A tryptophan near the C-terminus is the landmark of this site on a DUF4065 domain-containing protein from Bifidobacterium. It sits in a hydrophobic stretch with a phenylalanine and two leucines, while another target helix offers a row of acidic and polar side chains.

Target sequence: MMCGALDVADYILQEKGRLTAFQLQKLLYYCKAWSLVWGNAPVFGEPIAAWGDGPVVYDVYKRHAHQYSVIADDIHGDRDKVPADYMPLLDGVLSSYGRMGGDDLRDLTHAEEPWKDAYNGNNGLKAATISDESMHDYYSRLMNSDETTRRNHHVPHFTVRPVVDINEKDFEWLTSQL

Starting minibinder: SAITPEKLKERALQAILQVLKEILASGDESDENLVKLTKKYAIEKGVANSDSAVEDTLAVWKRLRKEREAAAQ

Here is the predicted structure of the unmutated complex.
Amino acid sequence: MMCGALDVADYILQEKGRLTAFQLQKLLYYCKAWSLVWGNAPVFGEPIAAWGDGPVVYDVYKRHAHQYSVIADDIHGDRDKVPADYMPLLDGVLSSYGRMGGDDLRDLTHAEEPWKDAYNGNNGLKAATISDESMHDYYSRLMNSDETTRRNHHVPHFTVRPVVDINEKDFEWLTSQL
Amino acid sequence: SAITPEKLKERALQAILQVLKEILASGDESDENLVKLTKKYAIEKGVANSDSAVEDTLAVWKRLRKEREAAAQ
Repeated sequence: MMCGALDVADYILQEKGRLTAFQLQKLLYYCKAWSLVWGNAPVFGEPIAAWGDGPVVYDVYKRHAHQYSVIADDIHGDRDKVPADYMPLLDGVLSSYGRMGGDDLRDLTHAEEPWKDAYNGNNGLKAATISDESMHDYYSRLMNSDETTRRNHHVPHFTVRPVVDINEKDFEWLTSQL
Repeated sequence: SAITPEKLKERALQAILQVLKEILASGDESDENLVKLTKKYAIEKGVANSDSAVEDTLAVWKRLRKEREAAAQ
């Protein structure tokens, strides 16, 4: 079952209530980024743009443009479309980032390679897309870093789960290479 | 560029392969060495969650060891 960024936004807003537009967008960003690390597939497919004030999911931005704050009724998403096995991921993101103010979240994303590389690589021109690969690679390194670094970057505490399903063909391939 | 489940699985299989090769070459089959090598190669190959990689690699190693023991009889 596929869900979209509006559905994740609905989940966030129903859990947190009213948020600033900055808070919503940065929570959406971290939901996608950590879903690439935790789940091996993004929780939503919509691209993320590197704007001057940080990452933005444009397809959600269209629902709240020109608003300082946002509630679920502004978004018209359906949280029931969010796959149930991704809800622990979303809850972990909200636990780690959900109490941070929008300015603190913006500053955090500005300090991290995915936004910096996309924004600065564009030479100040129209905002570039923050690729799924750049998010996966950076947040994988962050998850595998030492405790001090993880704490300073507010890395969520996720339960351990298998990352890959090793089937019979995979096992046969492995043994053939030994 | 897009990251796909297939590309991520390929990275994970390559990391597991390197762990198995090194365990067999060194003869150090301890759980401590397996954990150390798994985290090393998970990071090298770009595997997102090295703690989860330990669980995956342990399962493969236990099965391989069991099959090798059966074949030696």

Every structure and binding effect here is computed, and nothing is measured. The binder lays helices 1 and 3 against the target's Phe171, Trp173, Leu174 and Leu178, and the loop after helix 2 reaches target Ser140 and Asn144. All changes are to the binder, and each candidate is built on the incumbent, the best design so far. Residues numbered above 73 are the target's; lower numbers are the binder's unless marked otherwise.

The first candidate is Ser1Gln + Gly46His + Ser52Ile. Loop residues Ser1 and Gly46 graze Glu133 and His136 respectively, while Ser52 in helix 3 touches Val163 and hydrogen-bonds to the Arg161 backbone. Predicted affinity is about the same, so the starting design stays. His46 now meets Asp137, and Ile52 trades the hydrogen bond for packing against Arg161, possibly an even exchange.

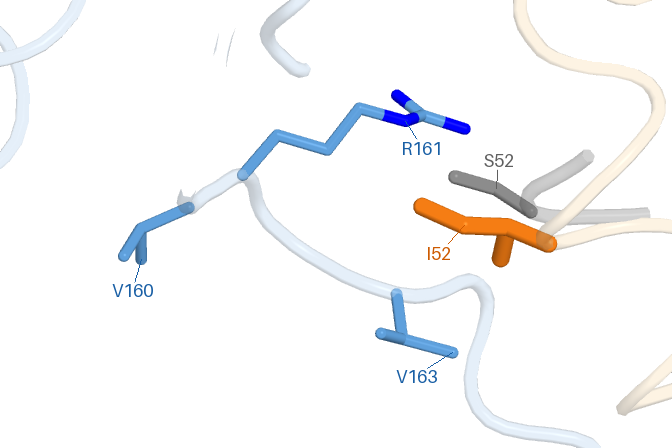
Ser52Ile beside target Val160, Arg161 and Val163, with the old side chain gray, the new one orange and target residues blue. The close-ups each come from a single predicted structure, whose polar contacts are dashed; the description keeps to bonds found in a majority of the models.

Next comes Pro5Leu + Lys9Tyr + Glu67Val. In helix 1, Pro5 skims target Asn40, and Lys9 touches Val164, bonds to the Asp165 backbone and pairs with Asp170. Glu67 in helix 3 rests on Phe171. The set is predicted to weaken binding and is dropped. No reliable bound structure emerges, though losing the lysine's salt bridge is a plausible cause.

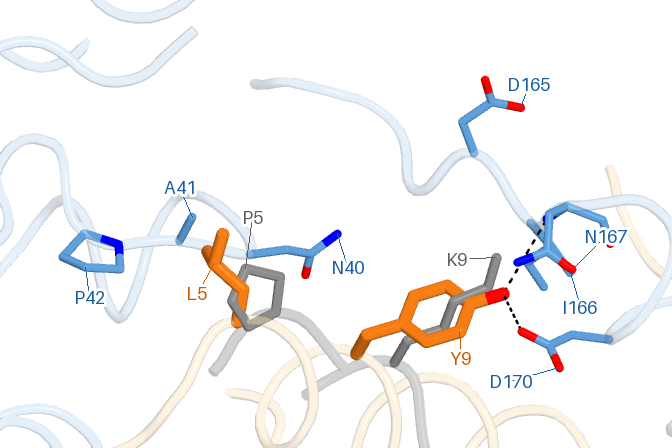
Lys9Tyr and Pro5Leu, with target residues including Asn40, Asp165 and Asp170.

Leu8Gln + Leu24Ile + Arg63Tyr replaces two helix 1 leucines, one against target Asn40 and His136, the other against Leu178, and a helix 3 arginine that lies on Phe171 and pairs with Glu168. By the model, this candidate is less likely to bind. Gln8 gains a hydrogen bond to His136 and Ile24 keeps Leu178. However, the Glu168 salt bridge goes, and Leu64 and Glu67 leave Phe171, which may outweigh the gain.

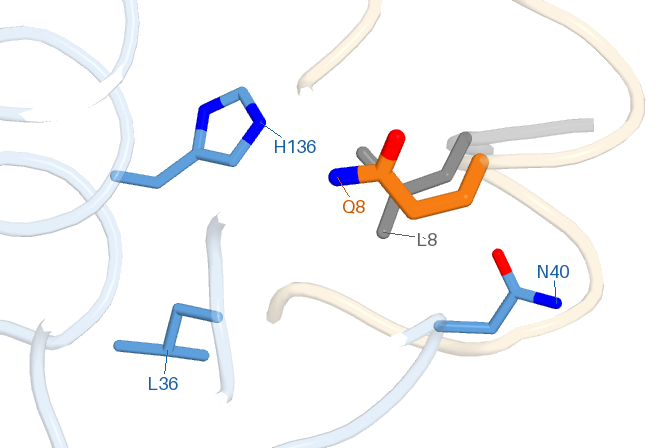
Leu8Gln near target Leu36, Asn40 and His136.

Lys9Glu + Val60Trp + Leu64Phe reverses the charge facing Asp170 and enlarges two helix 3 residues: Val60, on Ile166 and Phe171, and Leu64, on Phe171 and Leu178. Predicted affinity decreases sharply, and the binder cannot be placed with confidence. Charge repulsion and crowding around Phe171 are both reasonable suspects.

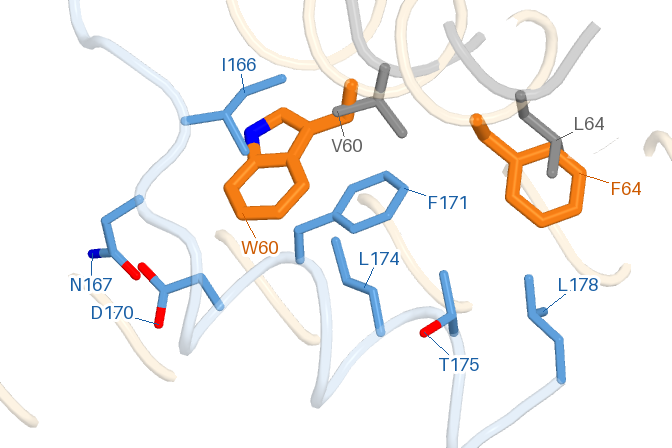
Val60Trp and Leu64Phe, with target residues including Ile166, Phe171 and Leu178.

Ile3Met alters a single N-terminal loop residue that leans on Asp132 and Glu133. It is expected to make little difference, and the starting design remains the incumbent. The longer, flexible methionine also reaches target Leu36 and His136, and Asp51 pairs with Arg161, yet these extra contacts bring no clear benefit.

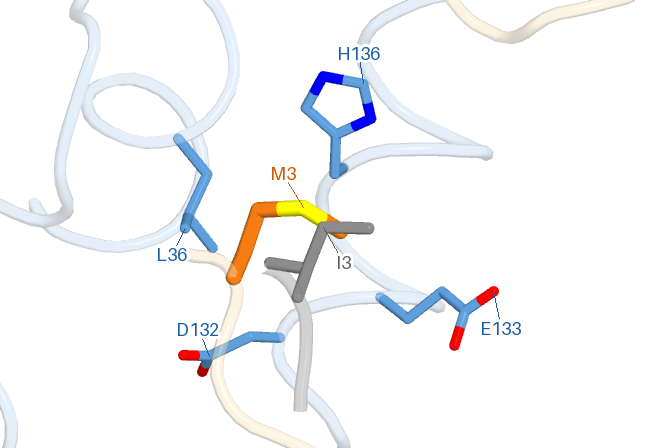
Ile3Met among target Leu36, Asp132, Glu133 and His136.

In Ser1Phe + Arg11Lys + Asp56Ser, the outgoing serine brushes Glu133, the helix 1 arginine bridges Glu133 and Asp137, and the helix 3 aspartate touches Val164 and bonds to the Val163 backbone. Predicted affinity holds roughly level, so nothing is kept. Lys11 loses both salt bridges. Phe1 packing against Glu133 and Ser56 bonding to the Val164 backbone may compensate.

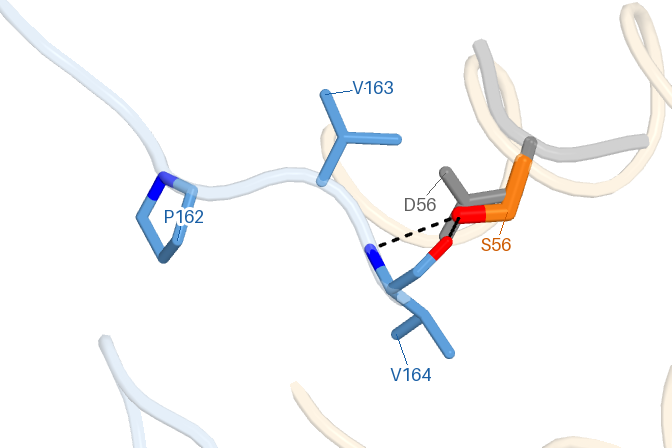
Asp56Ser alongside target Pro162, Val163 and Val164.

Leu17Gln + Gly46His + Asn49Phe follows. Leu17 in helix 1 contacts Trp173, Leu174, Gln177 and Leu178. In the loop, Gly46 only skims His136, and Asn49 is in light contact with Met143, Asn144 and Val163. This combination is predicted to strengthen binding and becomes the incumbent. Gln17 still lies against Trp173 and Leu174 and hydrogen-bonds to their backbones, which may suit a helix end with exposed carbonyls. Phe49 bonds to Asn144 through its own backbone, while His46 stays peripheral. No single change can take the credit.

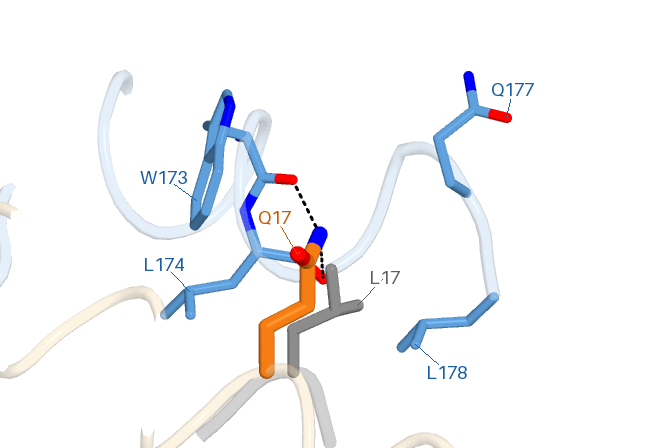
Leu17Gln facing target Trp173, Leu174, Gln177 and Leu178.

Ser50Phe changes a loop serine that, in this incumbent, merely grazes Arg161. Predicted affinity increases, and the change is carried forward. The ring settles against target Val37, Trp38, Met143 and Arg161, probably burying a largely hydrophobic patch that serine is too small and polar to cover.

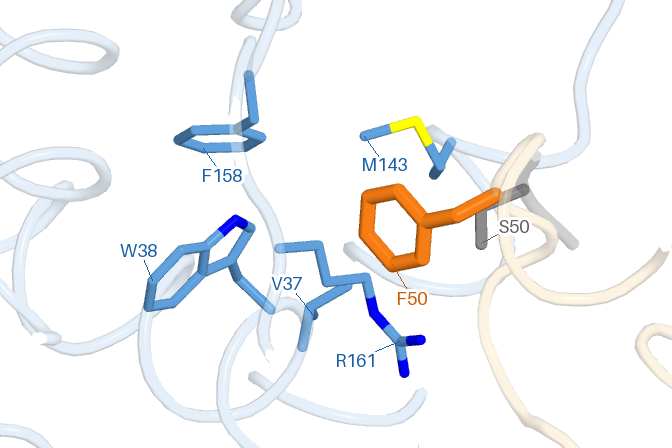
Ser50Phe with target Val37, Trp38, Met143, Phe158 and Arg161.

Gln14Met swaps a helix 1 residue lying against Trp173. The model finds it about as likely to bind, so glutamine stays. Methionine touches the same tryptophan, suggesting that either side chain supplies adequate surface.

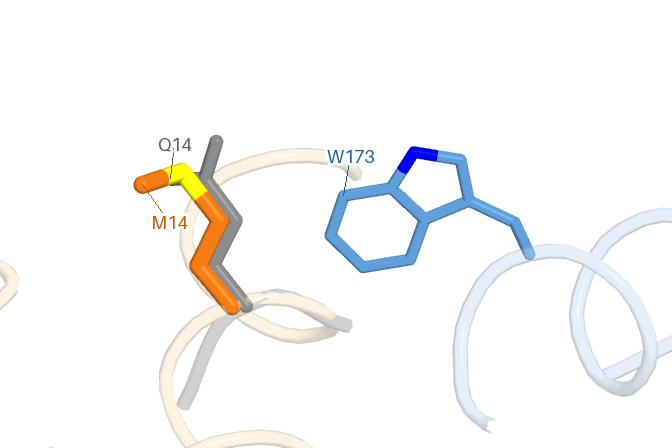
Gln14Met next to target Trp173.

Now consider Gln17Ile + Val47Ala + Asp56Glu. Gln17 bonds to the Trp173 and Leu174 backbones, the loop backbone at Val47 bonds to Asn144, and Asp56 now sits loosely by Arg161, Val163 and Val164. These changes are expected to hurt badly. Ile17 keeps packing but cannot make the side-chain hydrogen bonds, Ala47 loses Asn144, and Ala48 leaves Ser140. Loosening two regions at once may outweigh the new bond from Glu56 to the Val164 backbone.

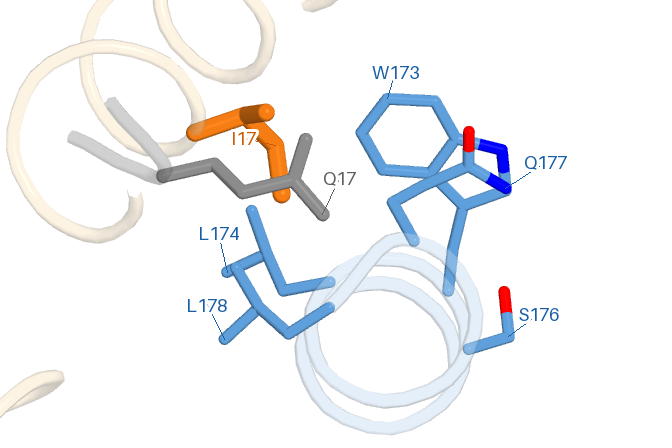
Gln17Ile, with target residues including Trp173, Leu174 and Gln177.

Phe50Ser + Arg63Asp + Leu64Phe replaces the ring on the target's Trp38 patch, the arginine paired with Glu168, and a leucine now touching Thr175 and Leu178. The candidate is far less likely to bind, by the model. Ser50 hardly reaches Arg161 and Asp63 cannot pair with Glu168, although Phe64 adds contact with Phe171. The uncovered patch and the reversed charge probably both contribute.

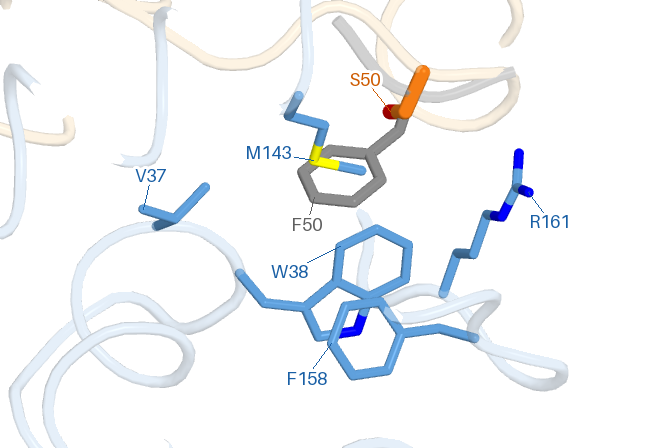
Phe50Ser beside target Val37, Trp38, Met143, Phe158 and Arg161.

Pro5His + Leu8Ser + Gln17Ile stays within helix 1, where Pro5 touches target Ala41, Leu8 touches target Asn40 and His136, and Gln17 bonds to Trp173 and Leu174. Predicted affinity decreases. His5 gains a hydrogen bond to the target's Asn40 backbone, but Ser8 scarcely reaches His136, Ile3 leaves Asp132 and Glu133, and Ile17 lacks the glutamine's bonds. Looser packing near the binder's N-terminus could be part of the cause.

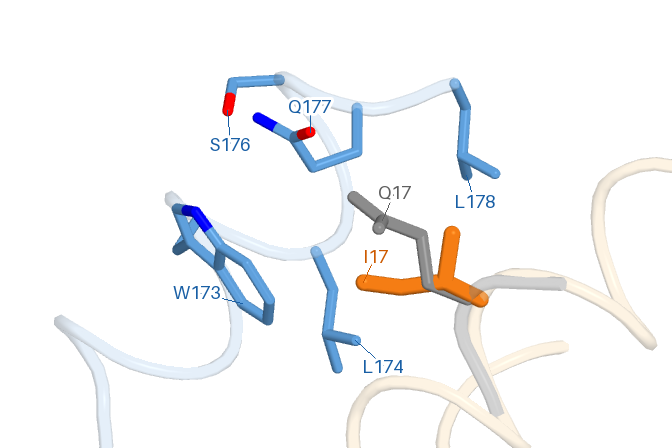
Gln17Ile near target Trp173, Leu174, Ser176, Gln177 and Leu178.

Arg11Lys + Phe49His + Phe50Val changes the arginine engaging Glu133, His136 and Asp137, the residue whose backbone bonds to Asn144, and the ring on the target's Trp38 patch. Binding is predicted to weaken greatly. Lys11 keeps the Asp137 salt bridge but loses Glu133. The loop seems to rearrange, with His49 against target Trp38 and Arg161 and Val50 against Asn144, and probably neither replaces the phenyl ring.

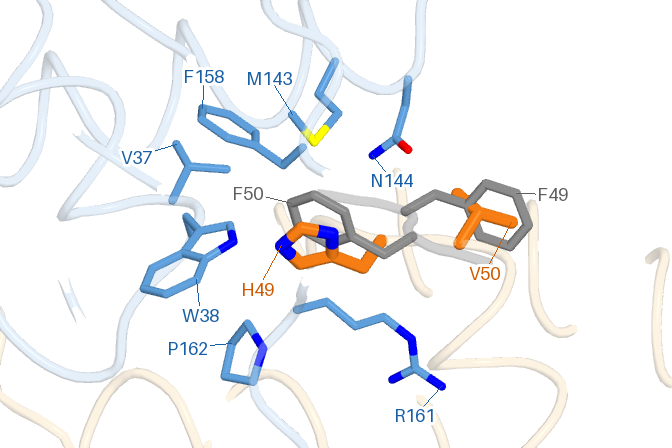
Phe50Val and Phe49His, with target residues including Trp38, Met143, Asn144 and Arg161.

Ile3Met + Leu24Tyr + Arg63Lys involves Ile3 on Asp132 and Glu133, Leu24 on Leu178, and Arg63 on Glu168 and Phe171. The trio is expected to help and becomes the incumbent. Met3 adds target Leu36 and His136, plus a backbone hydrogen bond to Asp132. Tyr24 and Lys63 preserve their predecessors' contacts, while Gln17 loses its hydrogen bonds. Better packing by Met3 may contribute, but that change alone was neutral earlier, so the gain may depend on its companions or the newer background.

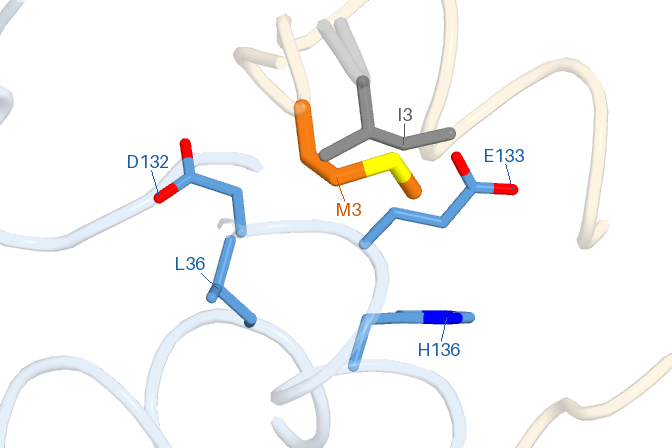
Ile3Met against target Leu36, Asp132, Glu133 and His136.

Met3Ile + Tyr24Leu + Phe50Ser replaces the methionine by target Leu36 and His136, the tyrosine on Leu178, and the ring on the target's Trp38 patch. Predicted affinity falls steeply, and the incumbent stands. Ile3 retreats to Asp132 and Glu133, Leu24 still meets Leu178, and Ser50 makes no lasting contact. Given the isolated Ser50Phe result, losing the ring is likely a major cause.

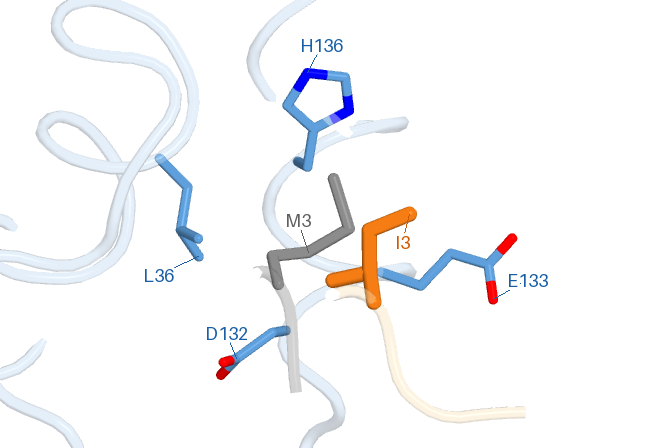
Met3Ile beside target Leu36, Asp132, Glu133 and His136.

The best design overall carries Ile3Met + Leu17Gln + Leu24Tyr + Gly46His + Asn49Phe + Ser50Phe + Arg63Lys. By the model, it is far more likely to bind than the start, and its interface is confidently predicted.

Final sequence: SAMTPEKLKERALQAIQQVLKEIYASGDESDENLVKLTKKYAIEKHVAFFDSAVEDTLAVWKKLRKEREAAAQ

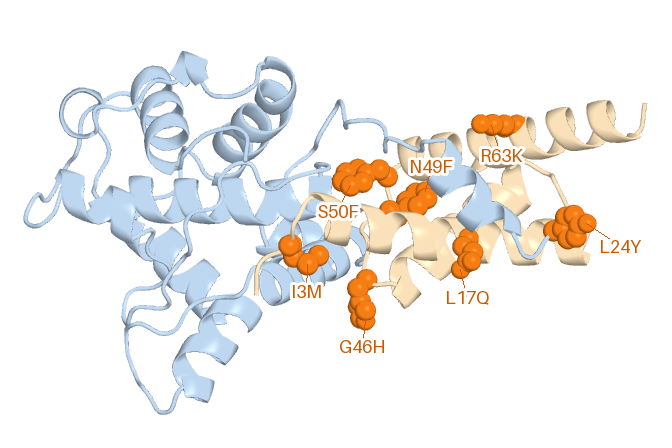
The final complex, with the target pale blue, the binder pale orange and side chains that differ from the start as orange spheres.

For this target, the predictions most clearly favor phenylalanine at binder position 50, covering target Val37, Trp38, Met143 and Arg161. They also favor designs that keep positive side chains at 9 and 63, opposite Asp170 and Glu168, along with leucine at 8 and glutamine at 17. That evidence comes from combined changes, and the glutamine's hydrogen bonds appear dispensable. Methionine at 3 and tyrosine at 24 fit in combination, while position 14 tolerates glutamine or methionine.

In the modelled interface, aliphatic residues at 13, 16, 20, 60 and 64 cover the hydrophobic stretch around Phe171 and Trp173, and the loop backbone at 47 and 49 holds Asn144. The predictions argue against serine or valine at 50 and, less directly, against acidic residues at 9 or 63, polar residues at 8, and bulky aromatics at 60 and 64 together.